Researcher: The target is a DUF4440 domain-containing protein from Bacteroidota. The site mixes aromatic and aliphatic side chains with exposed backbone and scattered charges, so a binder has to cover greasy surface while satisfying the polar groups around it.

The target sequence is MKIIGNLLLILLLAGCTTKAPSDEADIASLKKTTQAIRDAFARGDVAALVKFHHPHVIKYFGGNNVVDGRQALEKGLVEMFRTARMEFVDHKLESLVIHDGTAVETSIFTIKVTPKNGEPPTLSHGRAMVVYVRDKDNPSEWVSIREMAQAAP

The starting 69-residue minibinder is DNNFIFFFFAFFYSGLFRKAARFLIENFSIEELEKLLEAFKKTKKDSPLSKLFRMIIYSALLEKKEEKK

How do the two meet?

Modeller: The binder's first helix lies against target residues including Phe61, Met80 and Ile111, while its fourth helix reaches Thr83 and the stretch from Pro115 to Thr122. All structures and outcomes here are computed predictions, not measurements.

Researcher: Take Phe12→Met. The binder's phenylalanine rests on target Glu79, Met80 and Thr83.

Modeller: The modelled interface improves greatly, and this becomes the working design. Methionine keeps Glu79 and Met80 but leaves Thr83, and binder Tyr13 gains a hydrogen bond to the target's Leu73 backbone. A flexible chain may fit against this target helix more easily than a rigid ring.

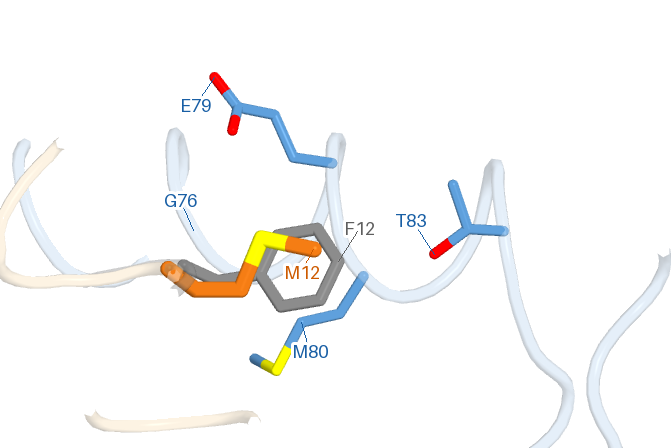
Phe12→Met beside target Glu79, Met80 and Thr83, with the old side chain gray, the new one orange and target residues blue. Each close-up shows one of several predicted models, with close polar atoms joined by dashes; the discussion ignores those that don't recur across predictions.

Researcher: What about Lys41→Ile, where the lysine only grazes target Asn117 and Glu119?

Modeller: It brings a large deterioration and is dropped. Isoleucine makes no lasting target contact. Losing a positive charge near Glu119 could matter, but such faint contacts hardly explain so large an effect.

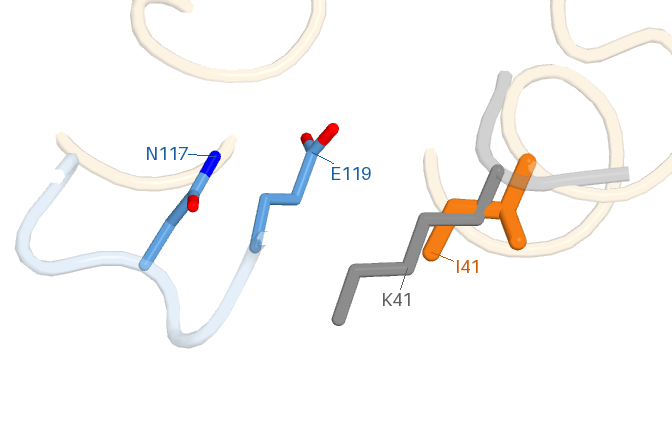
Lys41→Ile near target Asn117 and Glu119.

Researcher: And Lys41→Ile/Glu63→Asp? The binder's Glu63 just brushes target Arg82.

Modeller: The modelled interface is on a par with the working design, which stays. Asp63 forms a salt bridge with Arg82. Since Lys41→Ile alone is so costly, the aspartate appears to compensate, plausibly through that charge pair.

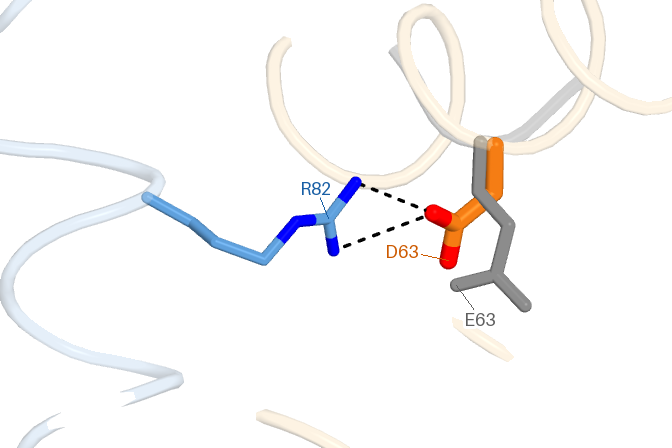
Glu63→Asp with target Arg82.

Researcher: Tyr13→Ala removes a ring that touches target Val67, Leu73, Gly76 and Met80, along with its hydrogen bond to Leu73.

Modeller: Little changes overall, and the tyrosine stays. Alanine touches target Val67 and Ala72, while binder Phe9 picks up Val67 and binder Phe6 reaches target Phe109. The neighbours seem to make up for the missing ring.

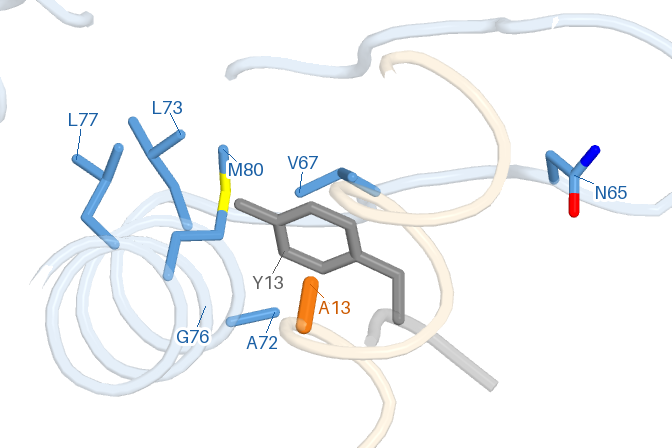
Tyr13→Ala among target Val67, Ala72, Leu73, Gly76 and Met80.

Researcher: In the fourth helix, Met55 lies against target Thr83 and Pro115. What does Met55→Tyr do?

Modeller: The modelled interface deteriorates sharply, so methionine is retained. Tyrosine keeps both contacts and adds target Ala84, but binder Phe8 loses Ala84 and binder Ile5 loses its backbone hydrogen bond to target Ser124. The ring probably crowds the first helix out of position.

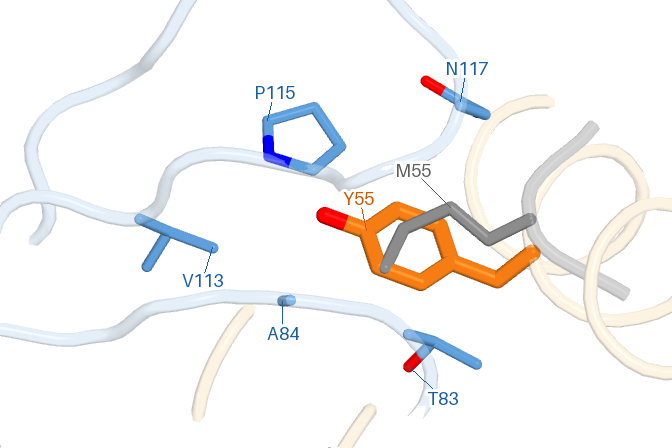
Met55→Tyr beside target Thr83, Ala84 and Pro115.

Researcher: Consider Asn3→Leu/Phe8→Met. Asn3 skims target Ser124 and Ala151, and Phe8 sits on target Met80, Ala84 and Met86.

Modeller: This pair is set aside, because the modelled interface deteriorates. Leu3 only skims Ala151, and Met8 touches Met86 and Val113 of the target, giving up Met80 and Ala84. The backbone bond to Ser124 also goes. The ring may fill this patch better, though the two mutations cannot be separated.

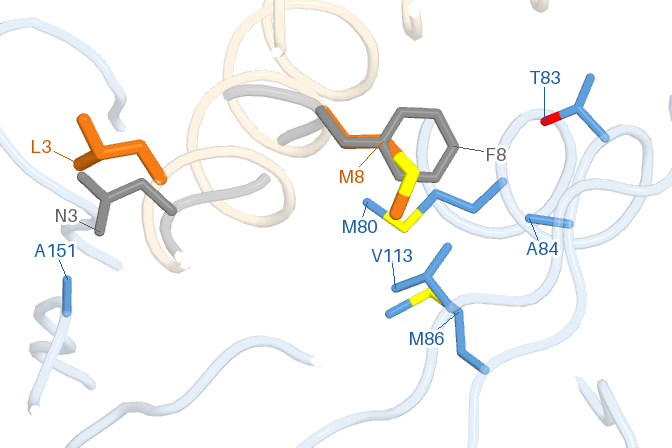
Phe8→Met and Asn3→Leu with target Met80, Ala84, Met86, Val113 and Ala151.

Researcher: Next is Ile5→Ala/Met55→Gln/Ser59→Ala. Ile5 contacts target Ile111, Val113 and Ser124, Met55 covers Thr83 and Pro115, and Ser59 is at the fringe of Arg82 and Thr83.

Modeller: The deterioration is severe, and the working design stands. The binder can no longer be placed reliably, so there are no new contacts to interpret. Lost hydrophobic packing is a possible cause, but this step cannot say where.

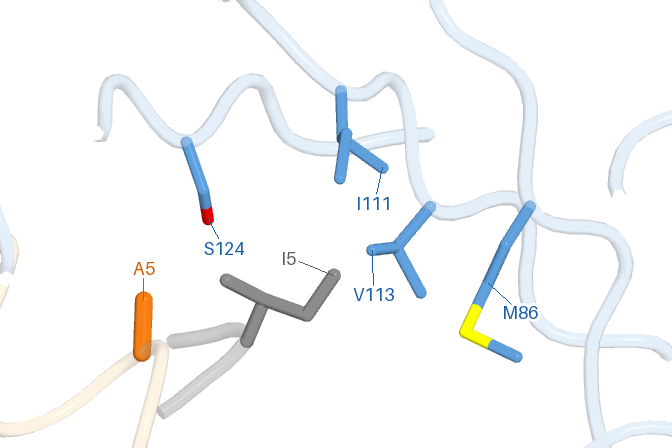
Ile5→Ala, overlaid on the earlier design's pose, near target Ile111, Val113 and Ser124.

Researcher: Then what of Met55→Gln alone, at that same Thr83 and Pro115 patch?

Modeller: Here too the modelled interface deteriorates heavily, and the mutation is discarded. Glutamine hydrogen-bonds to the target's Thr83 backbone but loses the packing on Pro115. Taken with the tyrosine result, this suggests a need for a slim, nonpolar side chain. It could also account for the triple mutation's loss.

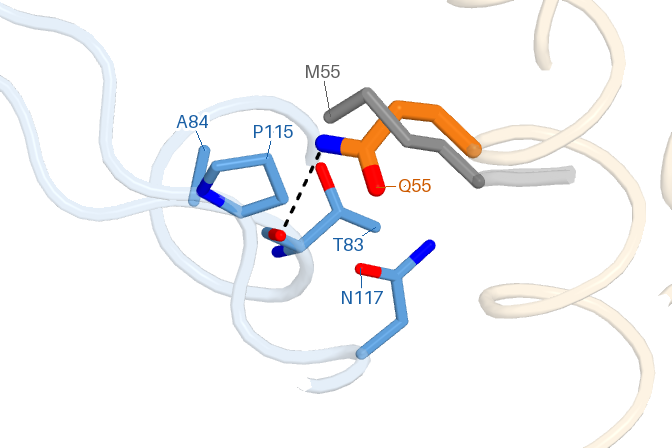
Met55→Gln beside target Thr83 and Pro115.

Researcher: How about Phe6→Gly/Tyr58→Ile? Phe6 nestles among target Phe61, Gly126, Ala149, Gln150 and Ala151. Tyr58 lies on target Lys116 and Asn117 and hydrogen-bonds to the Lys116 backbone.

Modeller: The modelled interface deteriorates drastically, leaving no dependable placement, and neither mutation is kept. Glycine would empty a pocket and loosen the helix, while isoleucine lacks tyrosine's reach and hydroxyl. Either could be responsible.

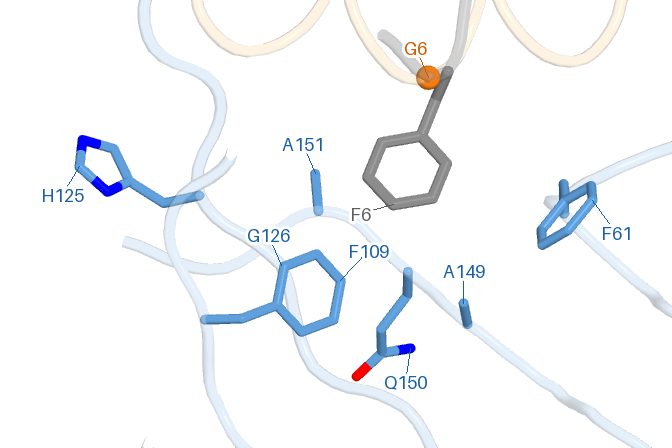
Phe6→Gly, overlaid on the earlier design's pose, among target Phe61, Gly126, Ala149, Gln150 and Ala151.

Researcher: Asn2→Pro/Phe6→Asn changes that pocket residue along with Asn2, which touches target His125 and hydrogen-bonds to the backbones of His125 and Ala152.

Modeller: Another large deterioration follows, with the binder's position uncertain, so the working design holds. Proline cannot donate hydrogen bonds, and asparagine is small and polar for a largely nonpolar pocket. Both may contribute.

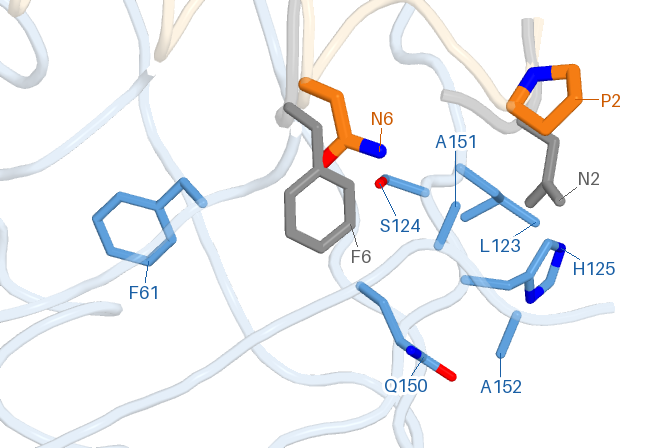
Phe6→Asn and Asn2→Pro near target Phe61, His125, Ala151 and Ala152.

Researcher: And Phe6→Tyr/Phe9→Asn/Ala10→Thr? Besides Phe6 in its pocket, Phe9 contacts target Phe61 and Met80, and Ala10 contacts target Asn65.

Modeller: The modelled interface deteriorates, and all three are left behind. Tyr6 trades the pocket contacts for target Gly62, Asn9 and Thr10 only graze their partners, and binder Ile5 loses its hold on the target strands. The pocket may have no room for a hydroxyl, but that effect is not isolated.

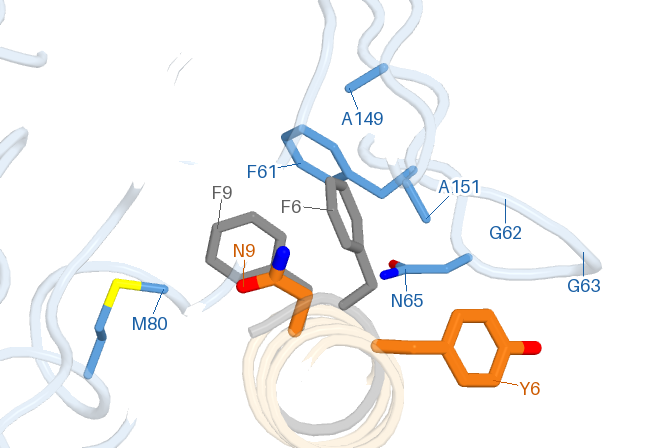
Phe6→Tyr and Phe9→Asn around target Phe61, Gly62, Asn65 and Met80.

Researcher: Take Asn2→His/Leu62→Lys/Glu66→Tyr. Asn2 has its bonds to target His125 and Ala152, Leu62 leans on target Arg82, and Glu66 forms a salt bridge with that arginine.

Modeller: The result is essentially level, and the working design is unchanged. His2 just brushes target Leu123 and Ser124, and neither Lys62 nor Tyr66 holds a contact. Those peripheral interactions look dispensable, although binder Met12 and Tyr13 gain packing that may offset their loss.

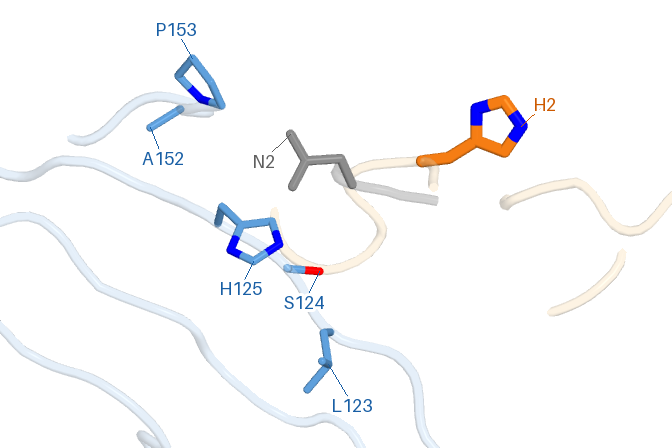
Asn2→His near target Leu123, Ser124, His125 and Ala152.

Researcher: What happens with Tyr58→Thr, replacing the ring that lies along target Lys116 and Asn117?

Modeller: The modelled interface deteriorates markedly, so tyrosine remains. Threonine touches and hydrogen-bonds to Asn117 but loses Lys116, and the binder's first helix sheds contacts with target Val113 and Ala84. A long aromatic side chain on this loop probably helps brace the whole binder.

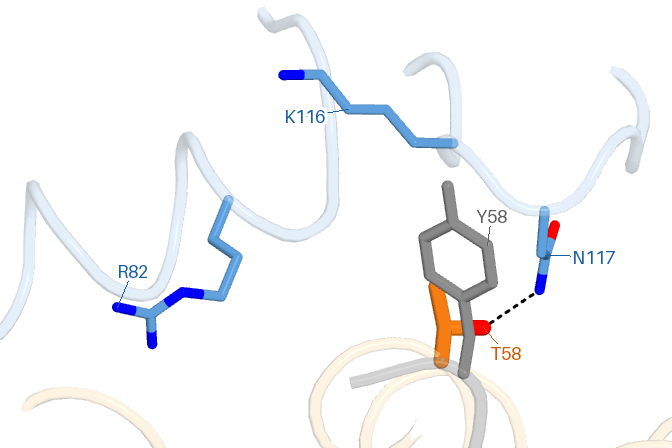
Tyr58→Thr beside target Lys116 and Asn117.

Researcher: Now Tyr13→Ile/Leu62→Arg. Tyr13 spans target Val67, Leu73, Gly76 and Met80, and Leu62 rests on target Arg82.

Modeller: A steep deterioration rules the pair out. Ile13 touches target Phe61 and Val67, and Arg62 hydrogen-bonds to the Arg82 backbone. Charge repulsion or an awkward isoleucine fit is conceivable, but lysine at 62 was tolerated in another combination, so the cause is unclear.

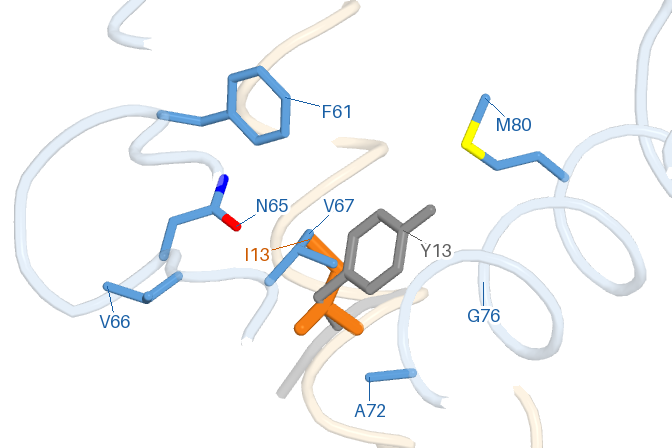
Tyr13→Ile among target Phe61, Val67, Gly76 and Met80.

Researcher: And Tyr13→Thr by itself, in the same spot between target Val67 and Gly76?

Modeller: The modelled interface holds steady, and the mutation is not adopted. Threonine touches Val67, Ala72 and Gly76, while binder Phe9 gains target Phe41 and Val67, and binder Phe6 gains target Phe109. As with alanine, a small residue seems to let its neighbours settle in.

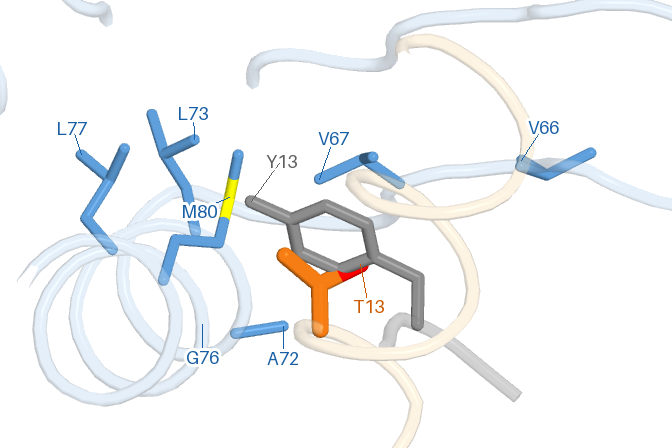
Tyr13→Thr beside target Val67, Ala72 and Gly76.

Researcher: Consider Ile5→Ala/Tyr13→Ala/Asp46→Lys. Ile5 is on target Ile111, Val113 and Ser124, Tyr13 is in the spot just described, and Asp46 is in a binder loop with no stable target contact.

Modeller: The modelled interface improves, and all three enter the working design. Ala5 keeps Ile111 and the backbone bond to Ser124, Ala13 touches Val67, and Lys46 stays clear of the target. Binder Asn2 gains a backbone bond to Ser124, and Phe6 reaches target Phe109. Smaller side chains may seat the helix more closely, but no single mutation can be credited, and Tyr13→Ala alone was neutral.

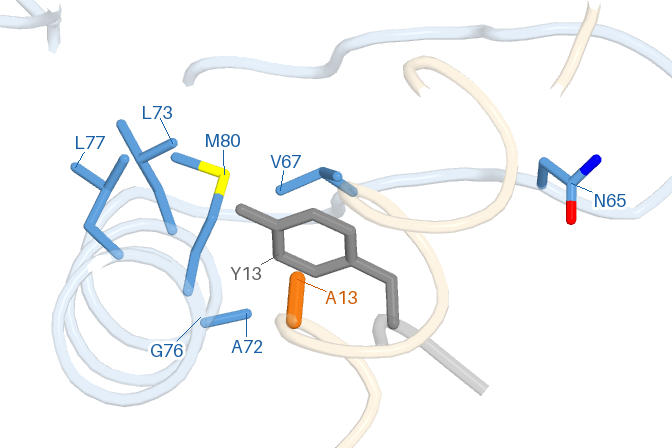
Tyr13→Ala with target Val67, Leu73, Gly76 and Met80.

Researcher: What about Phe9→Gln/Ser59→Asp? Phe9 now contacts target Phe41, Phe61, Leu73, Leu77 and Met80, while Ser59 only grazes target Thr83.

Modeller: The modelled interface improves with this pair, and both are carried forward. Gln9 lies against target Phe61 and Met86, and Asp59 forms a salt bridge with target Arg82. That echoes Asp63 and may explain the gain, though it leaves open whether glutamine helps or is merely tolerated.

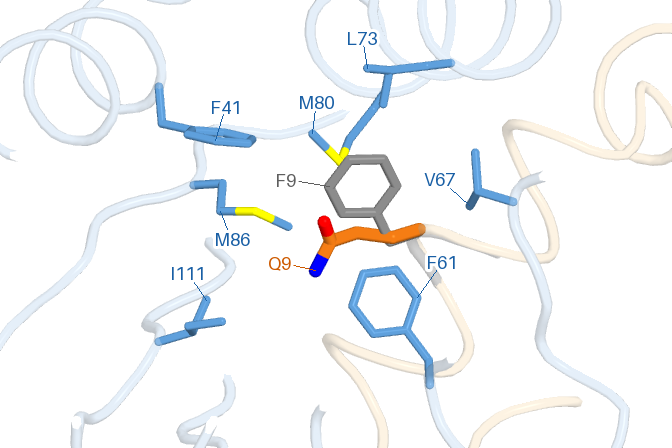
Phe9→Gln among target Phe41, Phe61, Leu73, Met80 and Met86.

Researcher: Which design comes out best overall?

Modeller: That last one, carrying Ile5→Ala/Phe9→Gln/Phe12→Met/Tyr13→Ala/Asp46→Lys/Ser59→Asp. Its modelled interface is greatly improved over the start and is predicted with confidence.

Its sequence is DNNFAFFFQAFMASGLFRKAARFLIENFSIEELEKLLEAFKKTKKKSPLSKLFRMIIYDALLEKKEEKK

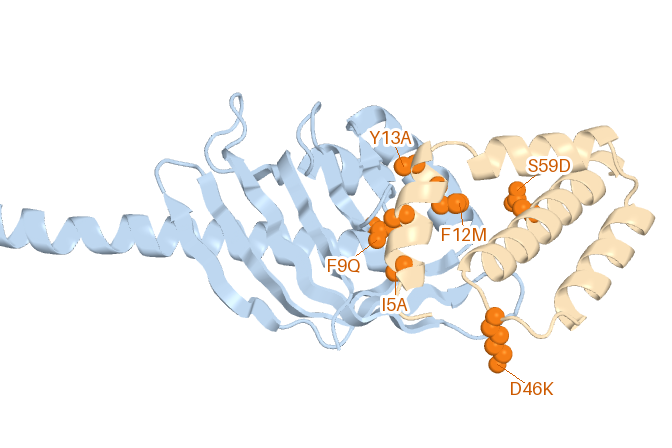
The whole final complex, with the target pale blue, the binder pale orange and side chains that differ from the start as orange spheres.

Researcher: So what does this target want from a binder?

Modeller: In the first helix, the predictions favor phenylalanine at binder position 6, in the pocket by target Phe61 and Ala149, and probably at 8, over target Met80 and Ala84, although both were changed only in combinations. They prefer flexible methionine to phenylalanine at 12. Alanine suffices at 5 and 13, with the binder's backbone hydrogen-bonded to target Ser124, and position 9 can accept glutamine.

In the fourth helix, they favor slim, nonpolar Met55 against target Thr83 and Pro115, and Tyr58 along the target's Asn117 loop. An aspartate within reach of target Arg82 appears helpful. They argue against tyrosine or glutamine at 55, shortening 58, giving up Phe6, and replacing binder Lys41 with isoleucine on its own. Added contacts or a new hydrogen bond seldom seem to repay the loss of well-fitted packing at these positions.